# Substitutions in a minibinder for peptide deformylase

The target is peptide deformylase from Chloroflexota.

Target sequence: MAILEMRILPDPILRRKAIKIAKITPQLKKLVENMVETMRDQSGVGLAANQVGSLQKVAVIETPDMEEPMVLINPEIMKTEGERQVIEGCLSVPGWRGTVNRSEKVRVKAMGLDGKTYRLNAEDLLAQALEHEIDHLNGILYIDHLANHESLWKISEHAEEDDEFEDEDDEAEEPADSAAAEVSATSSED

Starting binder sequence: QAVELFLRAFQENPDPRFALELIRLFDRLLEQGPSEEETARAVRDFVRRNPASPSRPRDRRGPAF

Here is the predicted structure of the unmutated complex.
């Protein structure tokens, strides 16, 4: 297993469309394995192949509640519902964060490493991750979705090195995140 | 060379207006296909014309992808 080089702005590969995968080869399986290791090393929730120098249409996602990473070959958004504002960063846009609008729910079609097509309905962090990674495979960065420049900010240098969990705490302490109200709000099964 | 100029400018200037305009410049240059020397000059000229602004970093992070 290997840690791959993270491609960051202004690398032109981040603006290229990924090419659909016709065959699941041993080389693709190795790429996916290395992508998972790279994503974990960078503490990312997802990673698209062009972020590591490959124009193959594949992404990996691992949210905190998953037991194993999700592999998405040739992913396609089939349907979206709703709209919400979320905070995003990108491993390929280091040092920055922004507030962007994302769907509340998405339905995605993809293929796994077993060559089988699957479909899923997602919400919350997984829905956000799916839209973010599929955007990457189309040469789209989250900064393309900003409402204005005020929705983008640079992270302070101290915070950048150690703060992934602290940002969740800060986000949870906003008025909309009161313990009682947030428990009720998590009934997003709808 | 152009990549290094971009990275230095992008990392050192906390102004989101500067950051977004620099990204847009590079996207346009990518479409036009100039040489690396032409690209580096364009980035240098942009940085010279757009001095650092007093913007304040923030601590809010959220997830990274």
């Amino acid at each position: 297993m290997a840690i791959l080089e993270m491609r960051i702005l202004p690398d032109p590969i981040l603006r290229r469309k990924a090419i659909k995968i016709a065959k699941i080869t041993p080389q693709l399986k190795k790429l996916v394995e290395n992508m998972v290791e790279t994503m974990r090393d960078q503490s990312g929730v997802g990673l698209a192949a062009n972020q590591v120098g490959s124009l193959q249409k594949v992404a990996v996602i691992e949210t905190p509640d998953m037991e194993e990473p999700m592999v998405l070959i040739n992913p396609e958004i089939m349907k979206t519902e709703g709209e919400r504002q979320v905070i995003e960063g990108c491993l390929s846009v280091p040092g920055w964060r922004g507030t962007v609008n994302r769907s509340e729910k998405v339905r995605v079609k993809a293929m796994g490493l077993d060559g089988k097509t699957y479909r899923l309905n997602a919400e919350d962090l997984l829905a956000q991750a799916l839209e973010h990674e599929i955007d990457h495979l189309n040469g789209i960065l989250y900064i393309d979705h900003l409402a204005n420049h005020e929705s983008l900010w640079k992270i302070s240098e101290h915070a950048e090195e150690d703060d992934e969990f602290e940002d969740e705490d800060d986000e949870a302490e906003e008025p909309a995140d009161s313990a009682a109200a947030e428990v009720s709000a998590t009934s997003s099964e709808d | 060379q152009a990549v290094e100029l971009f990275l230095r400018a992008f990392q050192e200037n906390p102004d989101p207006r500067f950051a977004l305009e620099l990204i847009r410049l590079f996207d346009r240059l990518l479409e036009q296909g100039p040489s690396e020397e032409e690209t580096a000059r364009a980035v240098r000229d942009f940085v010279r014309r757009n001095p650092a602004s007093p913007s304040r970093p923030r601590d809010r992070r959220g997830p990274a992808f």

Every structure and binding outcome here is a computer prediction, and none has been measured.

## The binder's helices and C-terminal loop

Step 1. Suppose Pro14 to Tyr and Leu20 to Tyr are introduced into the starting binder, the first template. What happens to its binding?

Result: It is predicted to weaken sharply, so the template stays. Loop position 14 touches the target's Lys154 either way. In the second helix, Leu20 rests against the target's Leu146, His149 and Leu152, but tyrosine misses Leu152. The binder's distant Phe65 also loses a backbone hydrogen bond to target Gln51. Tyrosine may fit this largely nonpolar patch poorly, though removing a rigid proline could also contribute.

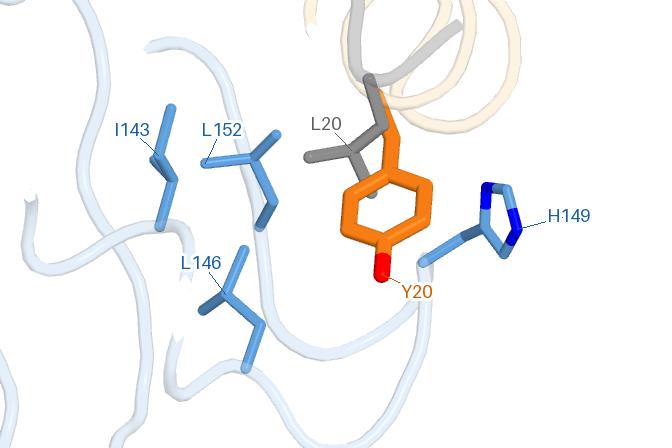
Leu20 to Tyr beside target Leu146, His149 and Leu152, with the old side chain gray, the new one orange and target residues blue. Each close-up shows one of several predicted models, with close polar atoms joined by dashes; a bond that most other predictions lack is treated as absent in the text.

Step 2. Is the variant with Arg61 to Gln and Pro63 to Gln, both in the C-terminal loop, a weaker or stronger partner?

Result: Weaker, the prediction says, and it is set aside. Despite the like charge nearby, Arg61 makes a backbone hydrogen bond to the target's Arg97 and touches its Ile155. Glutamine gives up both and only grazes target Ile87. Gln63 keeps the proline's contacts with target Gly89 and Leu125 and adds Val45. Hydrogen bonds from the binder's Arg17, Arg60 and Phe65 also disappear, suggesting that the pair loosens the fit more widely.

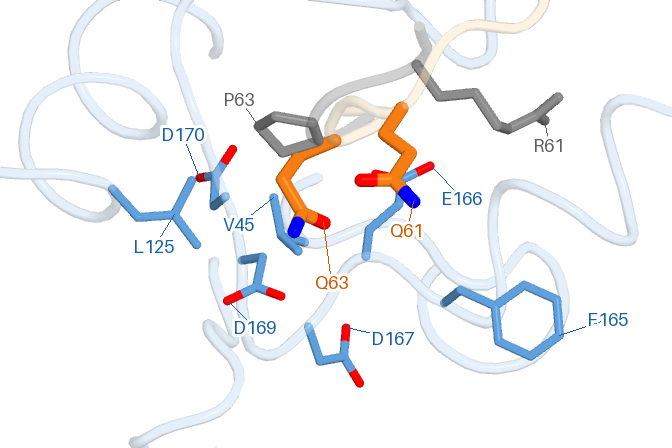
Pro63 to Gln and Arg61 to Gln, with target Val45, Leu125, Phe165 and nearby acidic residues.

Step 3. Do Phe10 to Tyr and Asp15 to Asn impair binding?

Result: Yes, predicted binding falls steeply, and neither is kept. Phe10, in the first helix, lies against the target's Val93 and Trp96, whereas tyrosine retains only Trp96. Loop position 15 just brushes Trp96 before and after, and the binder's Pro16 gains contact with it. A hydroxyl may be unwelcome on this nonpolar surface, but the lost charge at 15 cannot be excluded.

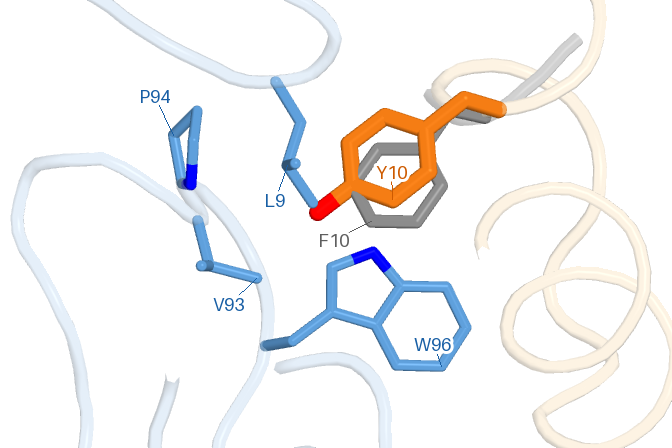
Phe10 to Tyr among target Leu9, Val93, Pro94 and Trp96.

Step 4. Suppose the second helix receives Asp27 to Glu. How does binding respond?

Result: It is predicted to improve, and this variant becomes the template. Asp27 already forms a salt bridge with the target's Arg15. Glutamate preserves it and also lies against the arginine, probably because its extra methylene gives more reach and surface. The gain comes even though the binder's Leu7 eases away from target Pro10.

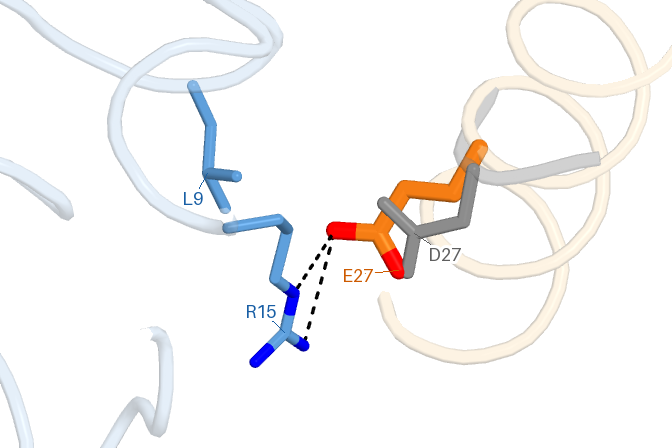
Asp27 to Glu near target Arg15 and Leu9.

## Around the binder's Arg60 and first helix

Step 5. Does the variant carrying Leu30 to Gln and Arg60 to Ile make a weaker or stronger partner?

Result: A weaker one in the model, so the template is unchanged. Leu30, in the second helix, touches the target's Pro12, while glutamine finds no lasting partner. In the loop, Ile60 keeps arginine's contact and backbone hydrogen bond with target Trp153 but misses Ile87, perhaps because it is shorter. The binder also repositions, with its Phe10 leaving target Val93 and Trp96 for Leu9 and Pro10. Either substitution could be responsible.

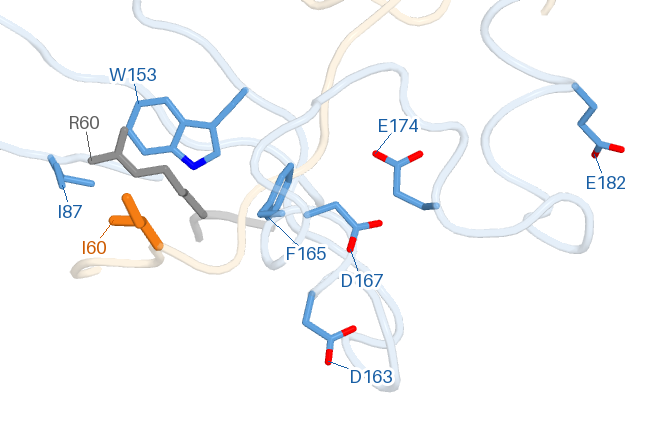
Arg60 to Ile with target Ile87, Trp153, Phe165 and surrounding acidic residues.

Step 6. Is binding impaired by Phe10 to Met together with Gln11 to Arg?

Result: No, it is predicted to remain about level, and the template stays. Methionine holds the target's Trp96 but not Val93. Next door, Arg11 only skims target Lys154, to which Gln11 makes a backbone hydrogen bond. Tyr10 also loses Val93 in step 3, so that loss alone is unlikely to explain the earlier drop. Methionine may be tolerated because it is flexible and nonpolar.

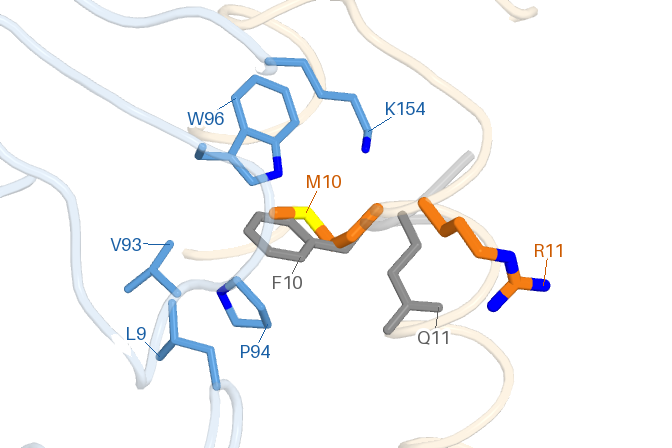
Phe10 to Met and Gln11 to Arg near target Val93, Trp96 and Lys154.

Step 7. What happens if Phe6 to Ile is combined with Arg60 to Ile?

Result: Binding is expected to become much weaker, and the pair is dropped. Phe6 spans the target's Leu9 and Pro10, but the smaller isoleucine reaches only Pro10. Ile60 again keeps target Trp153 and loses Ile87. The binder's Gln11, Ile23 and Leu30 let go of target Lys154, Ile143 and Pro12, respectively. Reduced side-chain reach may matter at both sites, although neither substitution is tested alone.

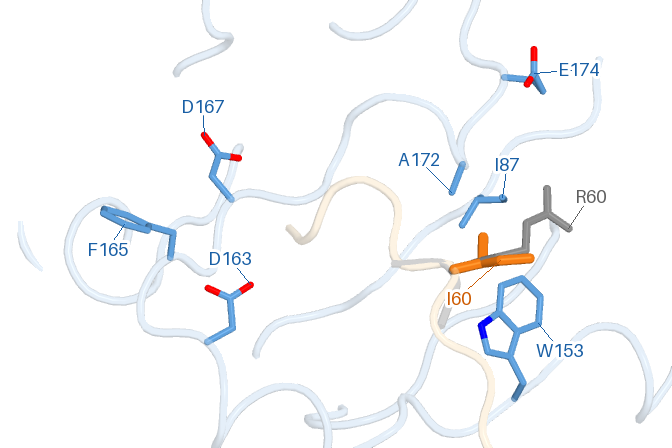
Arg60 to Ile beside target Ile87, Trp153 and Phe165.

Step 8. Is the Arg60 to Lys variant a weaker or stronger partner for the target?

Result: Neither, by prediction, so the template keeps arginine. Lysine preserves the contacts with the target's Ile87 and Trp153, including the backbone hydrogen bond. It adds a hydrogen bond to the backbone of Ala172 in the target's acidic tail, with no evident benefit. Set beside the isoleucine variants, this suggests that a long, positively charged side chain suits the position.

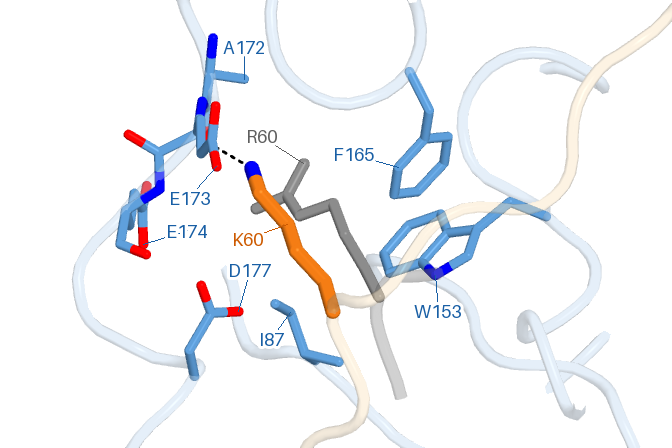
Arg60 to Lys with target Ile87, Trp153 and Ala172.

Step 9. Do Phe6 to Glu and Arg61 to Asn weaken the binder's hold?

Result: Yes, the predicted loss is large, and both are discarded. In the template, Phe6 covers the target's Leu9 and Pro10, while Arg61 engages its Arg97 and Ile155. The variant cannot be placed reliably, so its contacts are unknown. Putting a charge against a nonpolar patch is plausibly costly, but shortening residue 61 may hurt as well.

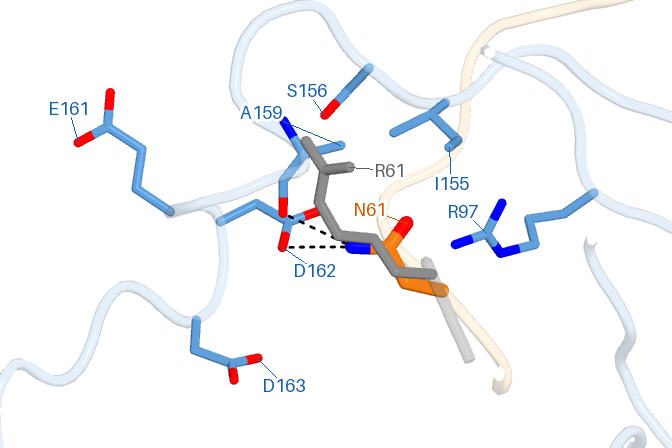
Arg61 to Asn near target Arg97, Ile155 and Ser156.

Step 10. Suppose Asp59 to Arg is made in the loop. What becomes of binding?

Result: Little change is predicted, and the template stands. Asp59 hydrogen bonds to the target's Ser156 and touches its Ala159. Arginine trades these for contact with target Asp163, while the binder's Pro57 picks up target Lys154. The exchanges may offset one another, leaving this position tolerant of either charge.

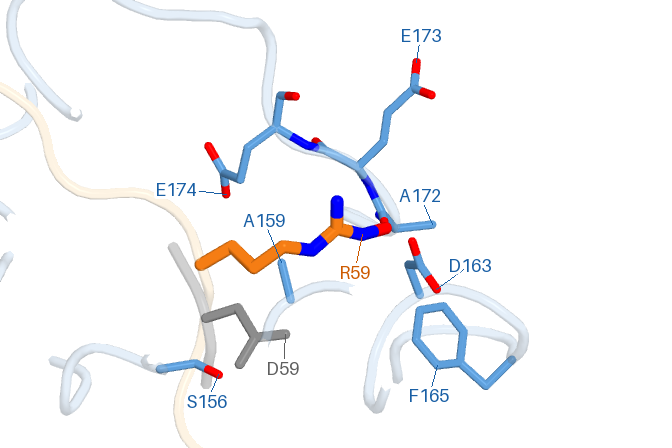
Asp59 to Arg with target Ser156, Ala159 and Asp163.

## Along the binder's helical bundle

Step 11. Is the Leu20 to Glu variant a weaker or stronger partner?

Result: Far weaker, according to the prediction, and it is not adopted. Leucine nestles against the target's Leu146, His149 and Leu152, while the glutamate variant yields no dependable arrangement on the target. This lone substitution shows that position 20 matters to the model. Together with the tyrosine in step 1, it suggests that the patch prefers a medium-sized hydrocarbon side chain, and that burying a carboxylate there is expensive.

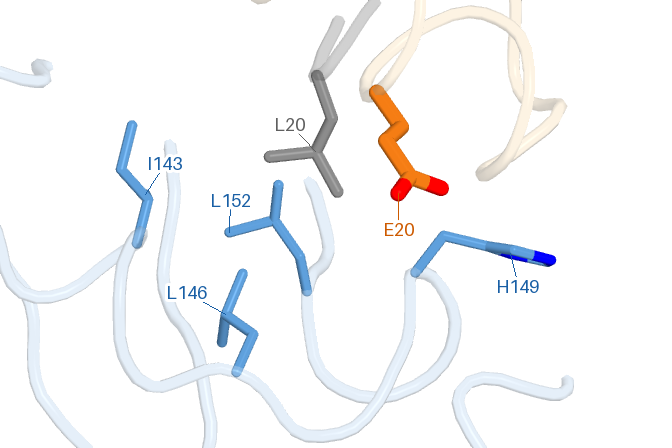
Leu20 to Glu, with the variant laid onto the template's pose, beside target Ile143, Leu146, His149 and Leu152.

Step 12. Do Leu7 to Gln and Phe26 to Tyr impair binding?

Result: No, they improve predicted binding, and the variant becomes the template. Leu7, in the first helix, makes only glancing contact with the target's Ile8, Leu9 and Pro10. Glutamine's amide can do what leucine cannot, and hydrogen bonds to the backbone of Leu9. In the second helix, Tyr26 sits against target Pro10 just as phenylalanine does, while the binder's Leu30 loses target Pro12. The new hydrogen bond is a plausible source of the gain, but the two substitutions cannot be separated.

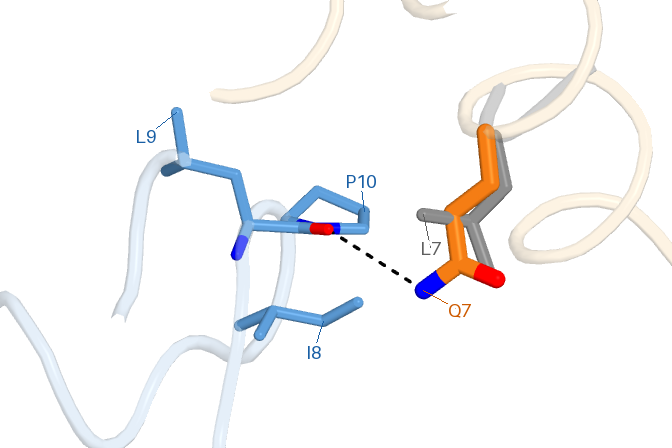
Leu7 to Gln alongside target Ile8, Leu9 and Pro10.

Step 13. If Arg17 to Lys is introduced into the second helix, what happens to binding?

Result: The model expects hardly any difference, so Arg17 stays. Both side chains lean on the target's His149. Both are long and positively charged, which probably makes them interchangeable here.

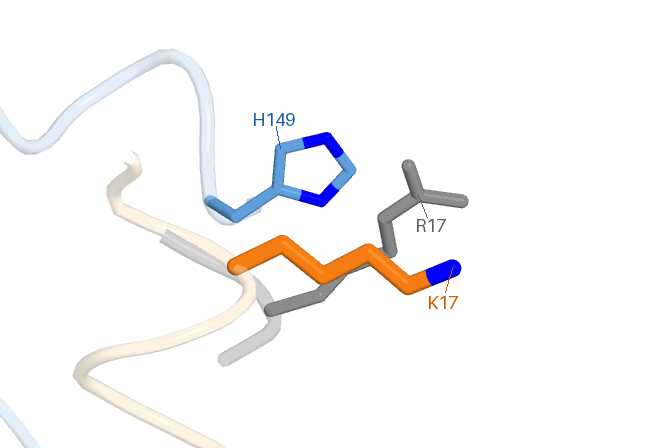
Arg17 to Lys next to target His149.

Step 14. Does Ala52 to Ile give a weaker or stronger partner?

Result: Neither, as modelled, and the template is retained. This loop position has no persistent contact with the target as either residue, so the added bulk presumably has nothing to grip. A hydrogen bond appears between the binder's Arg17 and target His149, without a clear effect on the outcome.

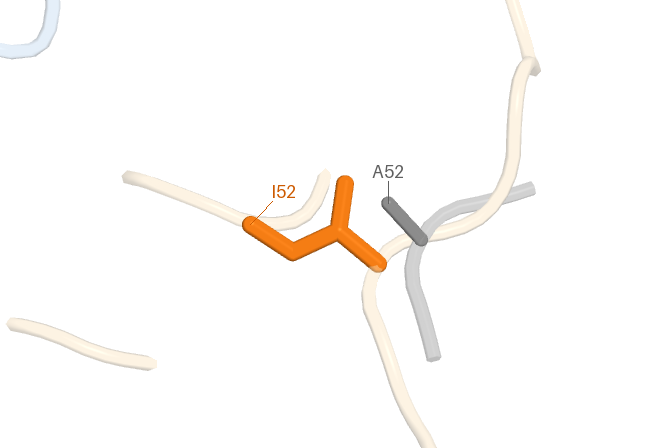
Ala52 to Ile, with no target residue close enough to be drawn.

Step 15. Is binding harmed when Arg17 to Lys is paired with Thr39 to Leu?

Result: No, predicted binding is essentially intact, and the template carries on unchanged. Lys17 again touches the target's His149, and position 39, in the third helix, stays clear of the target before and after. The binder's Gln7 adds a contact with target Ile8, to no apparent advantage.

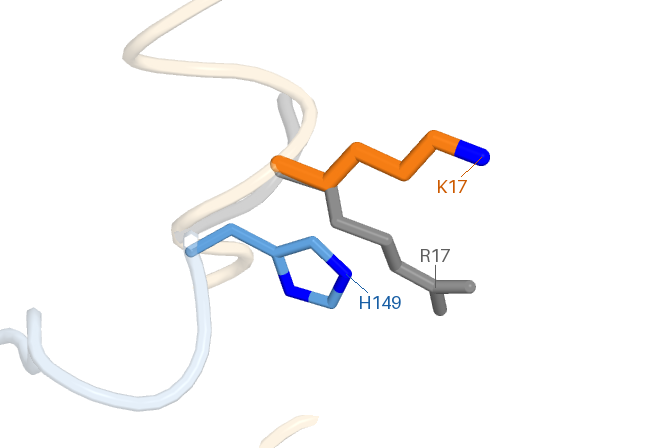
Arg17 to Lys against target His149.

## The binder's Phe10 and Gln11

Step 16. Suppose Phe10 to Tyr is introduced by itself. How does binding fare?

Result: It is predicted to weaken, so phenylalanine stays. Phe10 touches the target's Leu9, Val93 and Trp96. With tyrosine the binder settles differently: Tyr10 meets target Leu9 and Pro10, and the binder's Pro16 moves onto target Val93, Trp96 and Ile143. The binder's Phe6 loses its contacts, and its Gln7 loses the hydrogen bond. A single hydroxyl is enough to do this, supporting the inference from steps 3 and 6 that the site prefers a nonpolar side chain.

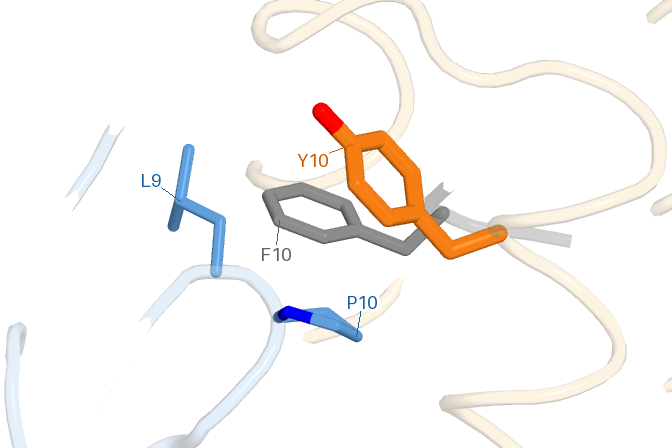
Phe10 to Tyr, with the old binder laid onto the new pose, near target Leu9 and Pro10.

Step 17. Is the Gln11 to Thr variant a weaker or stronger partner?

Result: Neither, the model suggests, and the template keeps glutamine. Gln11 now only brushes the target's Lys154, whereas Thr11 makes a backbone hydrogen bond to it. As in step 6, this bond seems to come and go with little consequence.

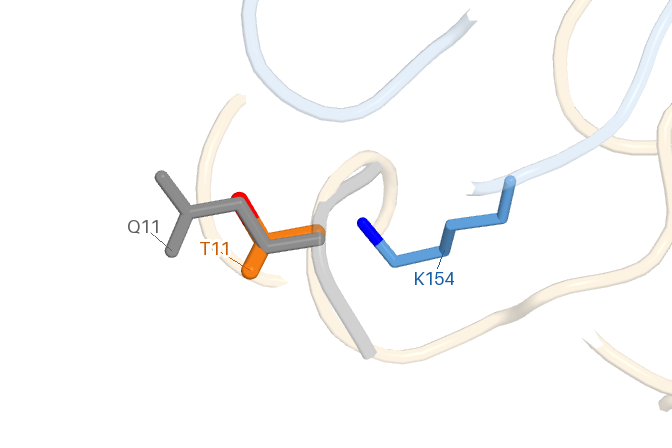
Gln11 to Thr beside target Lys154.

## What the target wants from a binder

The best design is the template from step 12, carrying Leu7 to Gln, Phe26 to Tyr and Asp27 to Glu. Its interface is modelled with confidence, and its predicted binding is far better than the starting binder's.

Final binder sequence: QAVELFQRAFQENPDPRFALELIRLYERLLEQGPSEEETARAVRDFVRRNPASPSRPRDRRGPAF

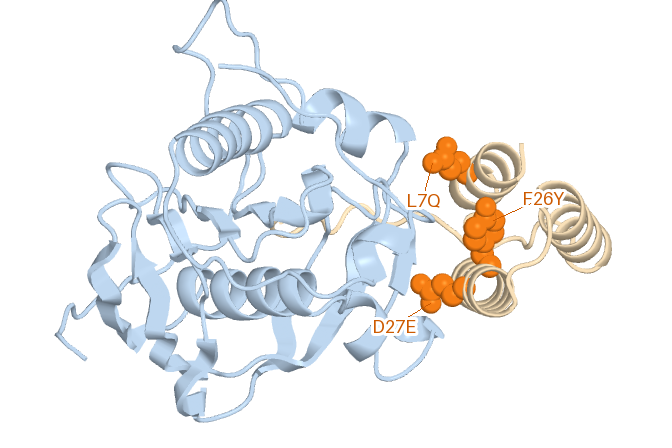
The whole final complex, with the target pale blue, the binder pale orange and the side chains that differ from the start as orange spheres.

On the binder's helices, the predictions favor a nonpolar core: Leu20 against target Leu146, His149 and Leu152, Phe10 against target Leu9, Val93 and Trp96, and probably Phe6 against target Leu9 and Pro10. Around it, they favor Glu27 for the salt bridge with target Arg15, and Gln7, which bonds to the target's backbone, together with Tyr26.

In the binder's loop, they support arginine or lysine at 60 to span target Ile87 and Trp153 and, on evidence from paired substitutions, keeping Arg61 and Pro63. The binder's Arg58, Ala64 and Phe65 bond to the target's backbone, and Phe65 also nestles among target Val45, Leu125 and His132, though these positions are untested. Binder positions 11, 17, 39, 52 and 59 tolerate the substitutions tried.

The predictions argue most clearly against glutamate at binder position 20 and tyrosine at 10. Less certainly, they discourage tyrosine at 20, a smaller or charged residue at 6, and shorter, uncharged side chains at 60 and 61.